The target is bacterial ribose 5-phosphate isomerase B: MGRVLIGNDHGAVELKQRIVRHLEKRGFTVVNRGVNSDDAVDYPDIAQDVCEEFLAARHAEEDSFDFAILACGTGIGVSISANKIHGIRCALPQNIFSARMAREHNDVNVLAFGGRVEYAEPVEAMLDAYIDSRPEGGRHANRVRKIMELEE

The starting binder is a nanobody, numbered sequentially along its chain: DVQLVESGGGLVQPGGSLRLSCAASGFTISKYYMGWFRQAPGKEREFIGGIIKRSGVTYYAVSVKGRFTISRDNSKNTLYLQMNSLRPEDTAVYYCAAIKRVSTLEPEDFDYWGQGTLVTVSS

Modelled complex:
């Protein structure tokens, strides 16, 4: 049974609740580090907390996470914030295709969503596409390596 | 100028408790991932656990989970390791360490290390 780490700001409380319910239905344990109320918080702090916990947990075997999720009003701010943290590859998928490609081509470890965004396809379906996909090797793995080298 | 100094080691009987301290100077511990490692004679350094810089969330190796607790006092720039229910296999030199980026937590990636403090658990 897998584990997923999620964080959100006040702009995505309802979206986070939908995501948590869907993931639990899929059999995941979900750890929530976001907010459950409309009280304002700074989304870069949420992104830092989630991303750093995700990375650190990889060294405590039983506490590791399969991936992490960040949500804010548009998802843009948390995605920018997440990608400044070394070791993170965060995608802001817009549809099932981009969610699948995030796993297959880019070996993404954090997904970002917007709670005020009207998606053409349900976020639940995008999550399923990501979860049910696996990273491709070969040229895509080489490009992921080059992406990570940009942090140096 | 950067220095980590462990203290509080000693001899303790099985089932006993010890509290280790790691006093830091030359940097602010709340801006680093702080961790504890140990090294038994003839063994490689083993990750014990750590505390995440902003959130304060702690993580532990399976071998010590439930028995050891990491905390910090940012006003004293000091990291702590509370060790309870000690066993002979906990005998080791205990090190504190600091790394700025949490991307990997392998011993070779840590920026700063203390000199260590010996803990001996023996009846």

Every binding outcome here is computed from predicted structures, and neither is measured.

In the model, I52T with K53S makes the binder stickier toward the target, and this variant becomes the baseline. Binder Ile52 touches target Glu52, Glu53 and Ala56, whereas threonine keeps only Glu52. Binder Lys53 gives up a salt bridge to Glu52, which serine replaces with side-chain and backbone hydrogen bonds. Short polar residues may suit this spot, though the pair does not separate their contributions.

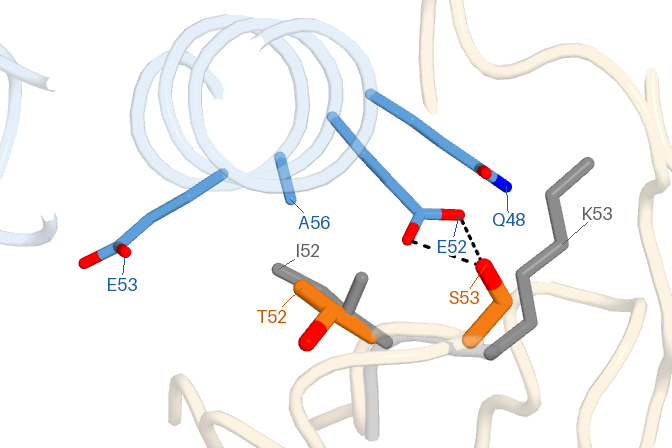
I52T and K53S, with old side chains in gray, new ones in orange, and target Gln48, Glu52, Glu53 and Ala56 in blue. Only one of the repeated predictions is pictured each time, with dashes for its possible hydrogen bonds; some don't hold up in repeat predictions, and the text doesn't count them.

The V57L variant is predicted to bind more weakly than the baseline and is dropped. Both side chains rest against target Glu53, but binder Ser55 loses target Asp49 and binder Tyr59 loses target Asp63. The longer leucine may nudge its neighbors out of place.

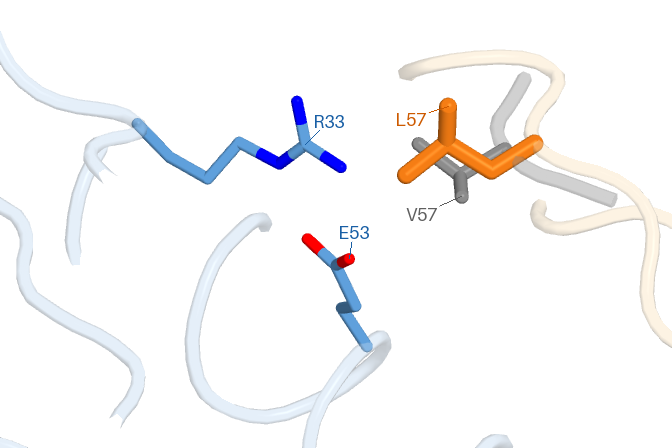
V57L beside target Arg33 and Glu53.

If S53G and R54S are applied, predicted binding falls sharply, so the baseline stays. Binder Ser53 normally hydrogen-bonds to target Glu52, and binder Arg54 forms salt bridges with target Asp45 and Asp49. The variant cannot be placed reliably, plausibly because both side chains holding this acidic patch are gone.

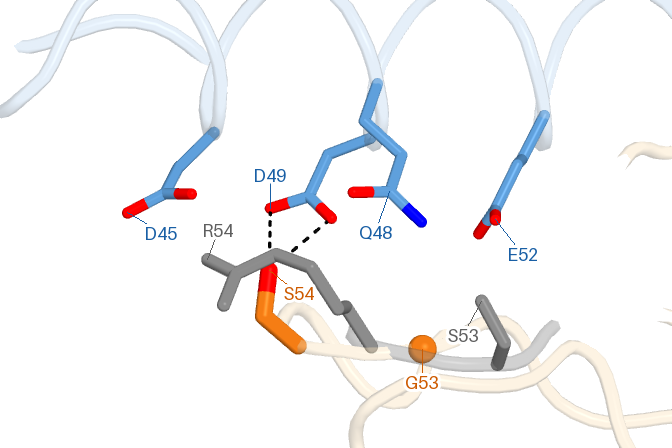
S53G and R54S near target Asp45, Asp49 and Glu52.

Together, R54A and L105Q leave the modelled binder far less sticky and are discarded. Alanine cannot pair with the target's aspartates, and glutamine replaces a hydrophobic leucine lying against target His59. No dependable pose emerges, and either change could be responsible.

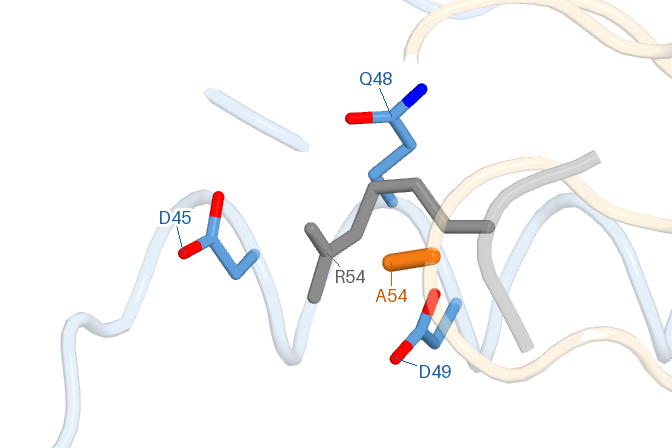
R54A near target Asp45, Gln48 and Asp49.

The variant with Y33E and V102F is expected to bind less well than the baseline, which stands. Binder Tyr33 touches target Ala56, whereas glutamate sits near target Glu52, where like charges probably repel. Binder residue 102 trades target Leu55 for Glu52 and Ile85, and binder Arg101 loses its hydrogen bond to target His86.

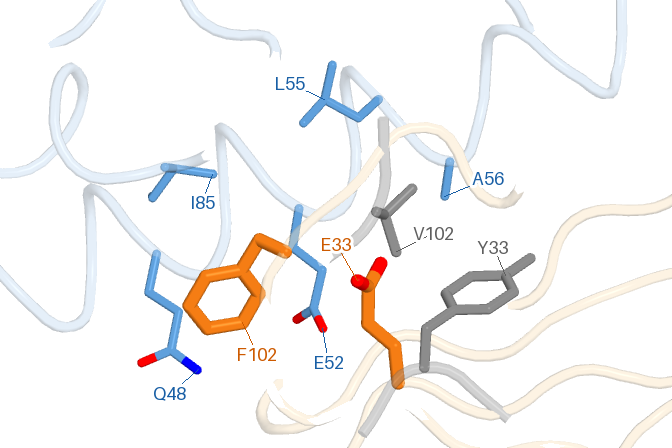
Y33E and V102F among target Glu52, Leu55, Ala56 and Ile85.

With S55T and T104H applied, predicted binding goes up, and both join the baseline. Binder Thr55 keeps serine's contact with target Asp49. Binder Thr104 has no steady partner, but its histidine replacement makes a backbone hydrogen bond to target His59. Other binder residues gain packing against target Glu52 and Ala56, suggesting better-seated loops, although binder Arg101 leaves target His86.

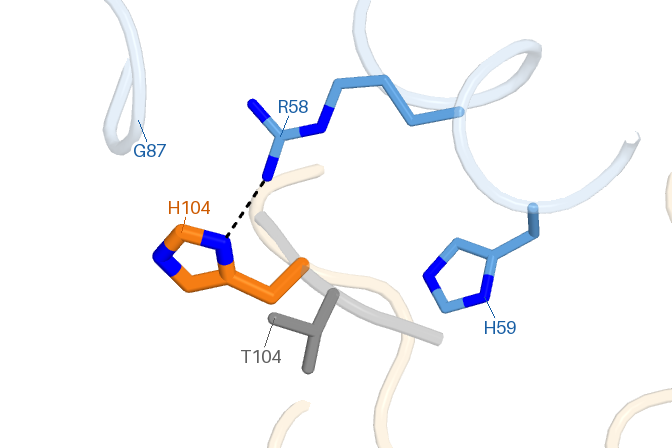
T104H beside target Arg58, His59 and Gly87.

E106D renders the modelled binder about as sticky as before and is not kept. Glutamate and aspartate both merely graze target His59, so shortening this side chain probably changes little.

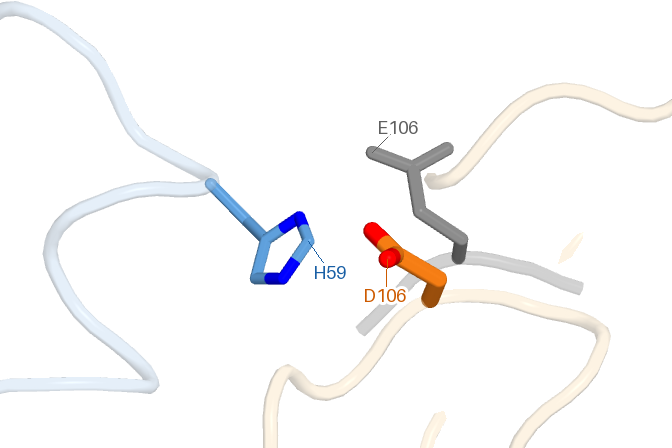
E106D near target His59.

The S53K variant is predicted to bind much more weakly than the baseline and is rejected. Restoring lysine swaps serine's hydrogen bonds to target Glu52 for a salt bridge, while binder Arg54 loses its bridge to target Asp45 and binder Tyr33 loses Glu52. An attractive charge pair can apparently cost more than it earns when a long side chain disturbs the surrounding fit.

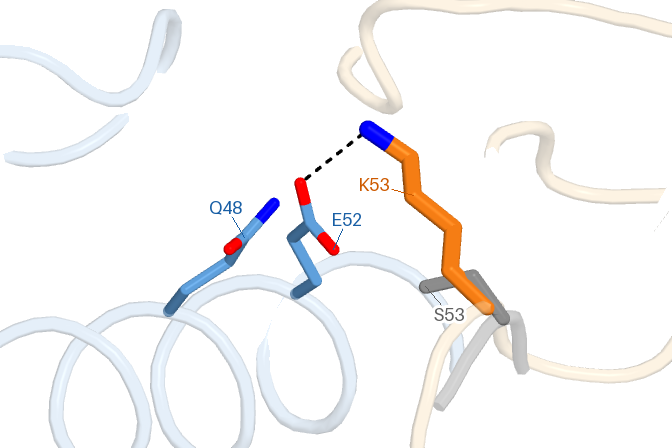
S53K beside target Gln48 and Glu52.

If Y59S is applied, computed binding goes down, so tyrosine stays. Binder Tyr59 hydrogen-bonds to target Glu53 and also lies against Ala57, Ala60 and Asp63. Serine only brushes target Ala56: it retains a hydroxyl but lacks the ring's reach and surface.

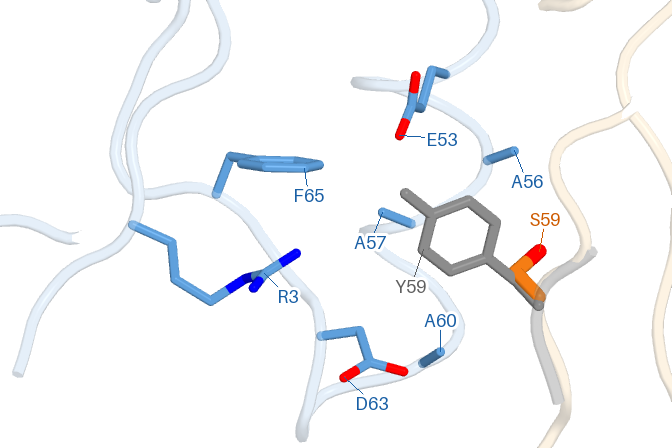
Y59S among target Glu53, Ala56, Ala57, Ala60 and Asp63.

Combining T52K, R54Y and H104T makes the binder far less sticky in the model, and none is retained. The mutations replace a compact threonine against target Glu52 and Glu53, the arginine bridging target Asp45 and Asp49, and the histidine bonded to target His59. Without a reliable pose the cause is uncertain, but every variant lacking binder Arg54 so far shares this fate.

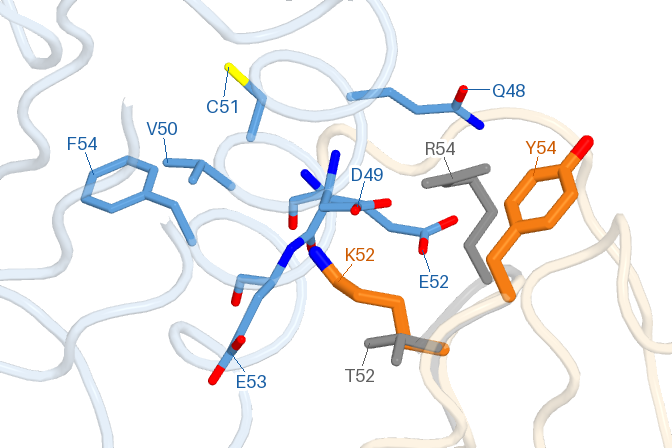
T52K and R54Y laid onto the earlier design's pose, near target Asp49, Glu52 and Glu53.

The variant carrying R101Y and V102T has weaker predicted binding than the baseline and is set aside. Binder Arg101 scarcely reaches target Lys84, while tyrosine meets target Gln48. Binder Val102 nestles against target Glu52 and Leu55, while the more polar threonine only skims target His86. The lost packing may outweigh the gain.

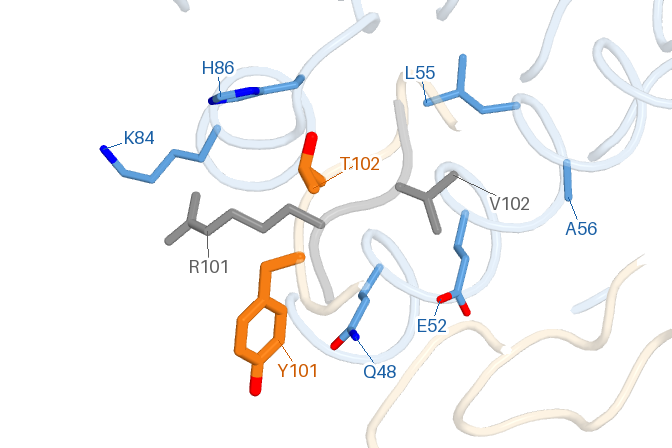
R101Y and V102T among target Gln48, Glu52, Leu55, Lys84 and His86.

When L105F is applied, predicted binding rises, giving a new baseline. Phenylalanine keeps leucine's contacts with target Ala56 and His59 and adds Leu55. Its broad, nonpolar ring probably covers this largely hydrophobic patch more fully.

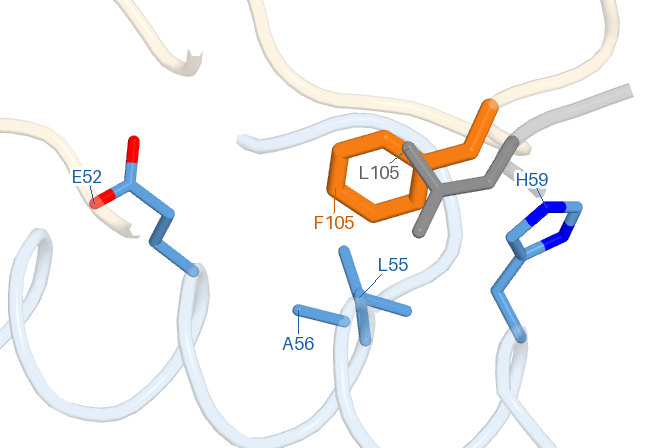
L105F against target Leu55, Ala56 and His59.

P107E leaves the binder's modelled stickiness essentially unchanged, so the baseline holds. Neither residue steadily contacts the target. Gains elsewhere, including binder His104 against target His86 and Gly87, may offset losses such as binder Val102 leaving target Leu55.

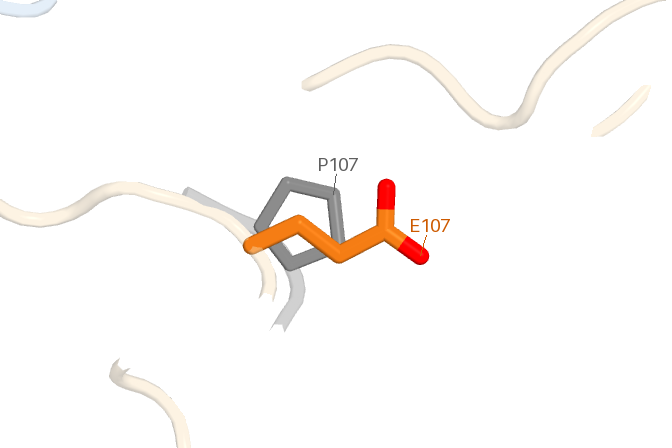
P107E, with no target residue close enough to draw.

The variant combining I99L, P107E and D109G is predicted to bind more strongly than the baseline and replaces it. None of these positions has a steady target partner before or after, and the contacts do not explain the gain. Since P107E alone is neutral, the other mutations or the combination may act indirectly, perhaps through loop shape.

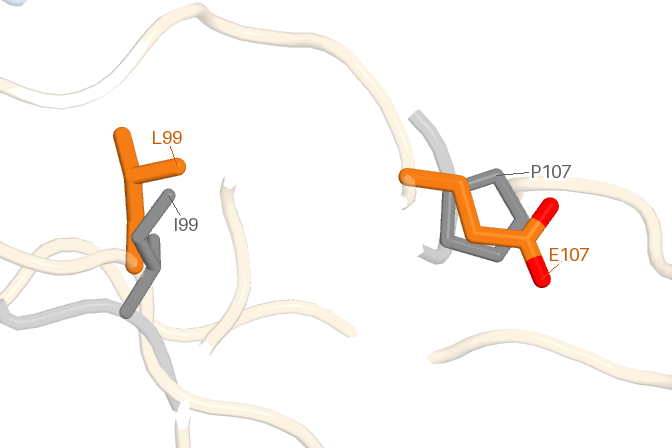
I99L and P107E, with no target residue near enough to show.

If S53K and F105L are introduced, expected binding drops steeply, and neither is kept. Lysine again trades hydrogen bonds for a salt bridge to target Glu52, while leucine loses target Leu55 and the backbone hydrogen bond to target His59. Each reverses a previously favored choice, so both may contribute.

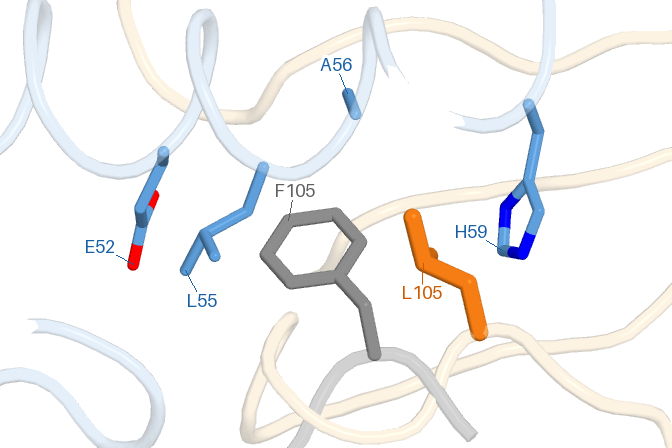
F105L beside target Leu55, Ala56 and His59.

F105Y renders the binder much less sticky in the prediction, so phenylalanine remains. Tyrosine keeps the backbone hydrogen bond to target His59 but loses the packing against Leu55, Ala56 and His59. Its only addition is a hydroxyl, which may be too polar or too bulky for this patch.

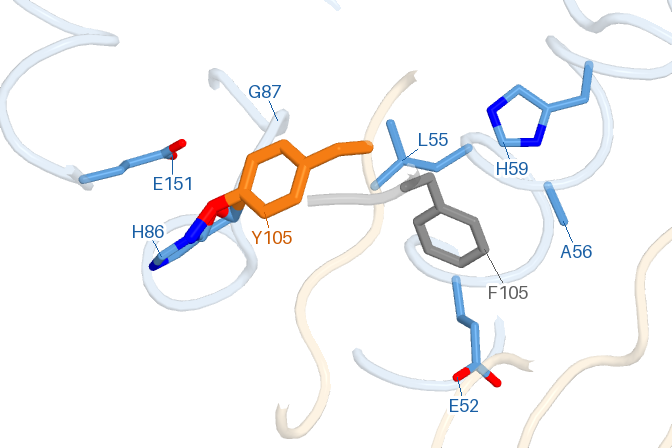
F105Y among target Leu55, Ala56, His59 and His86.

The V57R variant is expected to show weaker binding than the baseline and is dropped. Arginine adds a salt bridge to valine's partner, target Glu53, but approaches the positively charged target Arg33, and binder Thr52 loses Glu53. Repulsion may contribute, though the earlier leucine result suggests that size matters too.

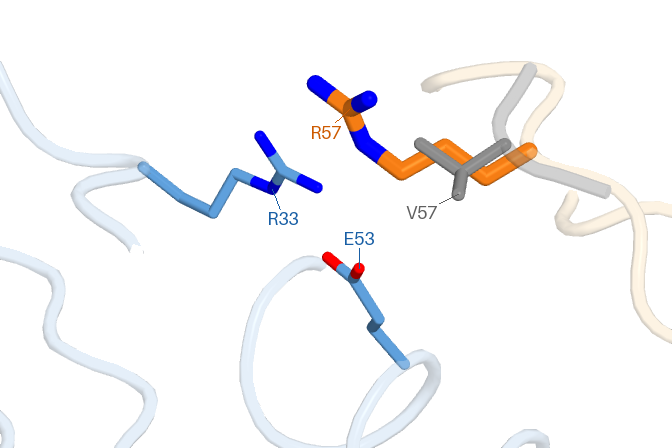
V57R beside target Arg33 and Glu53.

If S53K alone is applied to this baseline, predicted binding again falls sharply, and serine stays. The salt bridge to target Glu52 replaces the hydrogen bonds, the pose shifts, and binder Tyr33, Phe47 and Thr52 lose target Glu52, Ala60 and Glu53, respectively. The penalty thus persists despite the intervening mutations.

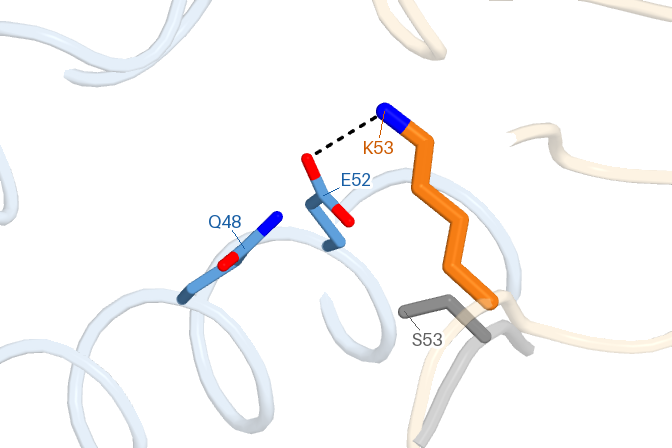
S53K near target Gln48 and Glu52.

The best design carries I52T, K53S, S55T, I99L, T104H, L105F, P107E and D109G. Its interface is confidently modelled, and its predicted binding is far stronger than the starting binder's.

Its sequence is: DVQLVESGGGLVQPGGSLRLSCAASGFTISKYYMGWFRQAPGKEREFIGGITSRTGVTYYAVSVKGRFTISRDNSKNTLYLQMNSLRPEDTAVYYCAALKRVSHFEEEGFDYWGQGTLVTVSS

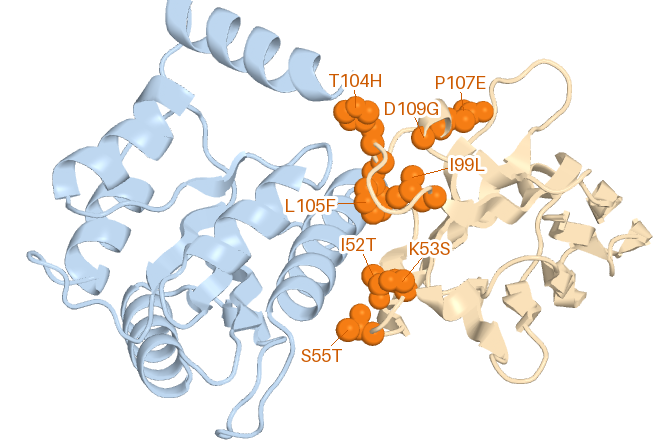
The final complex, with the target in pale blue, the binder in pale orange and side chains that differ from the start as orange spheres.

The predictions favor a binder that meets the target's acidic helix with well-placed polar groups: Ser53 hydrogen-bonding to target Glu52, and Arg54 bridging target Asp45 and Asp49, though that arginine is never mutated alone. They also favor compact Val57 and aromatic Tyr59 against target Glu53, and nonpolar Phe105 over target Leu55, Ala56 and His59. Binder Tyr33, Thr52, Thr55, Val102 and His104 support the interface, with their individual contributions unresolved.

On the binder, the predictions argue against lysine at 53, longer side chains at 57, serine at 59, tyrosine at 105 and, less certainly, an acid at 33 or removal of Arg54. Positive charge appears to help against this acidic surface only where the side chain also fits.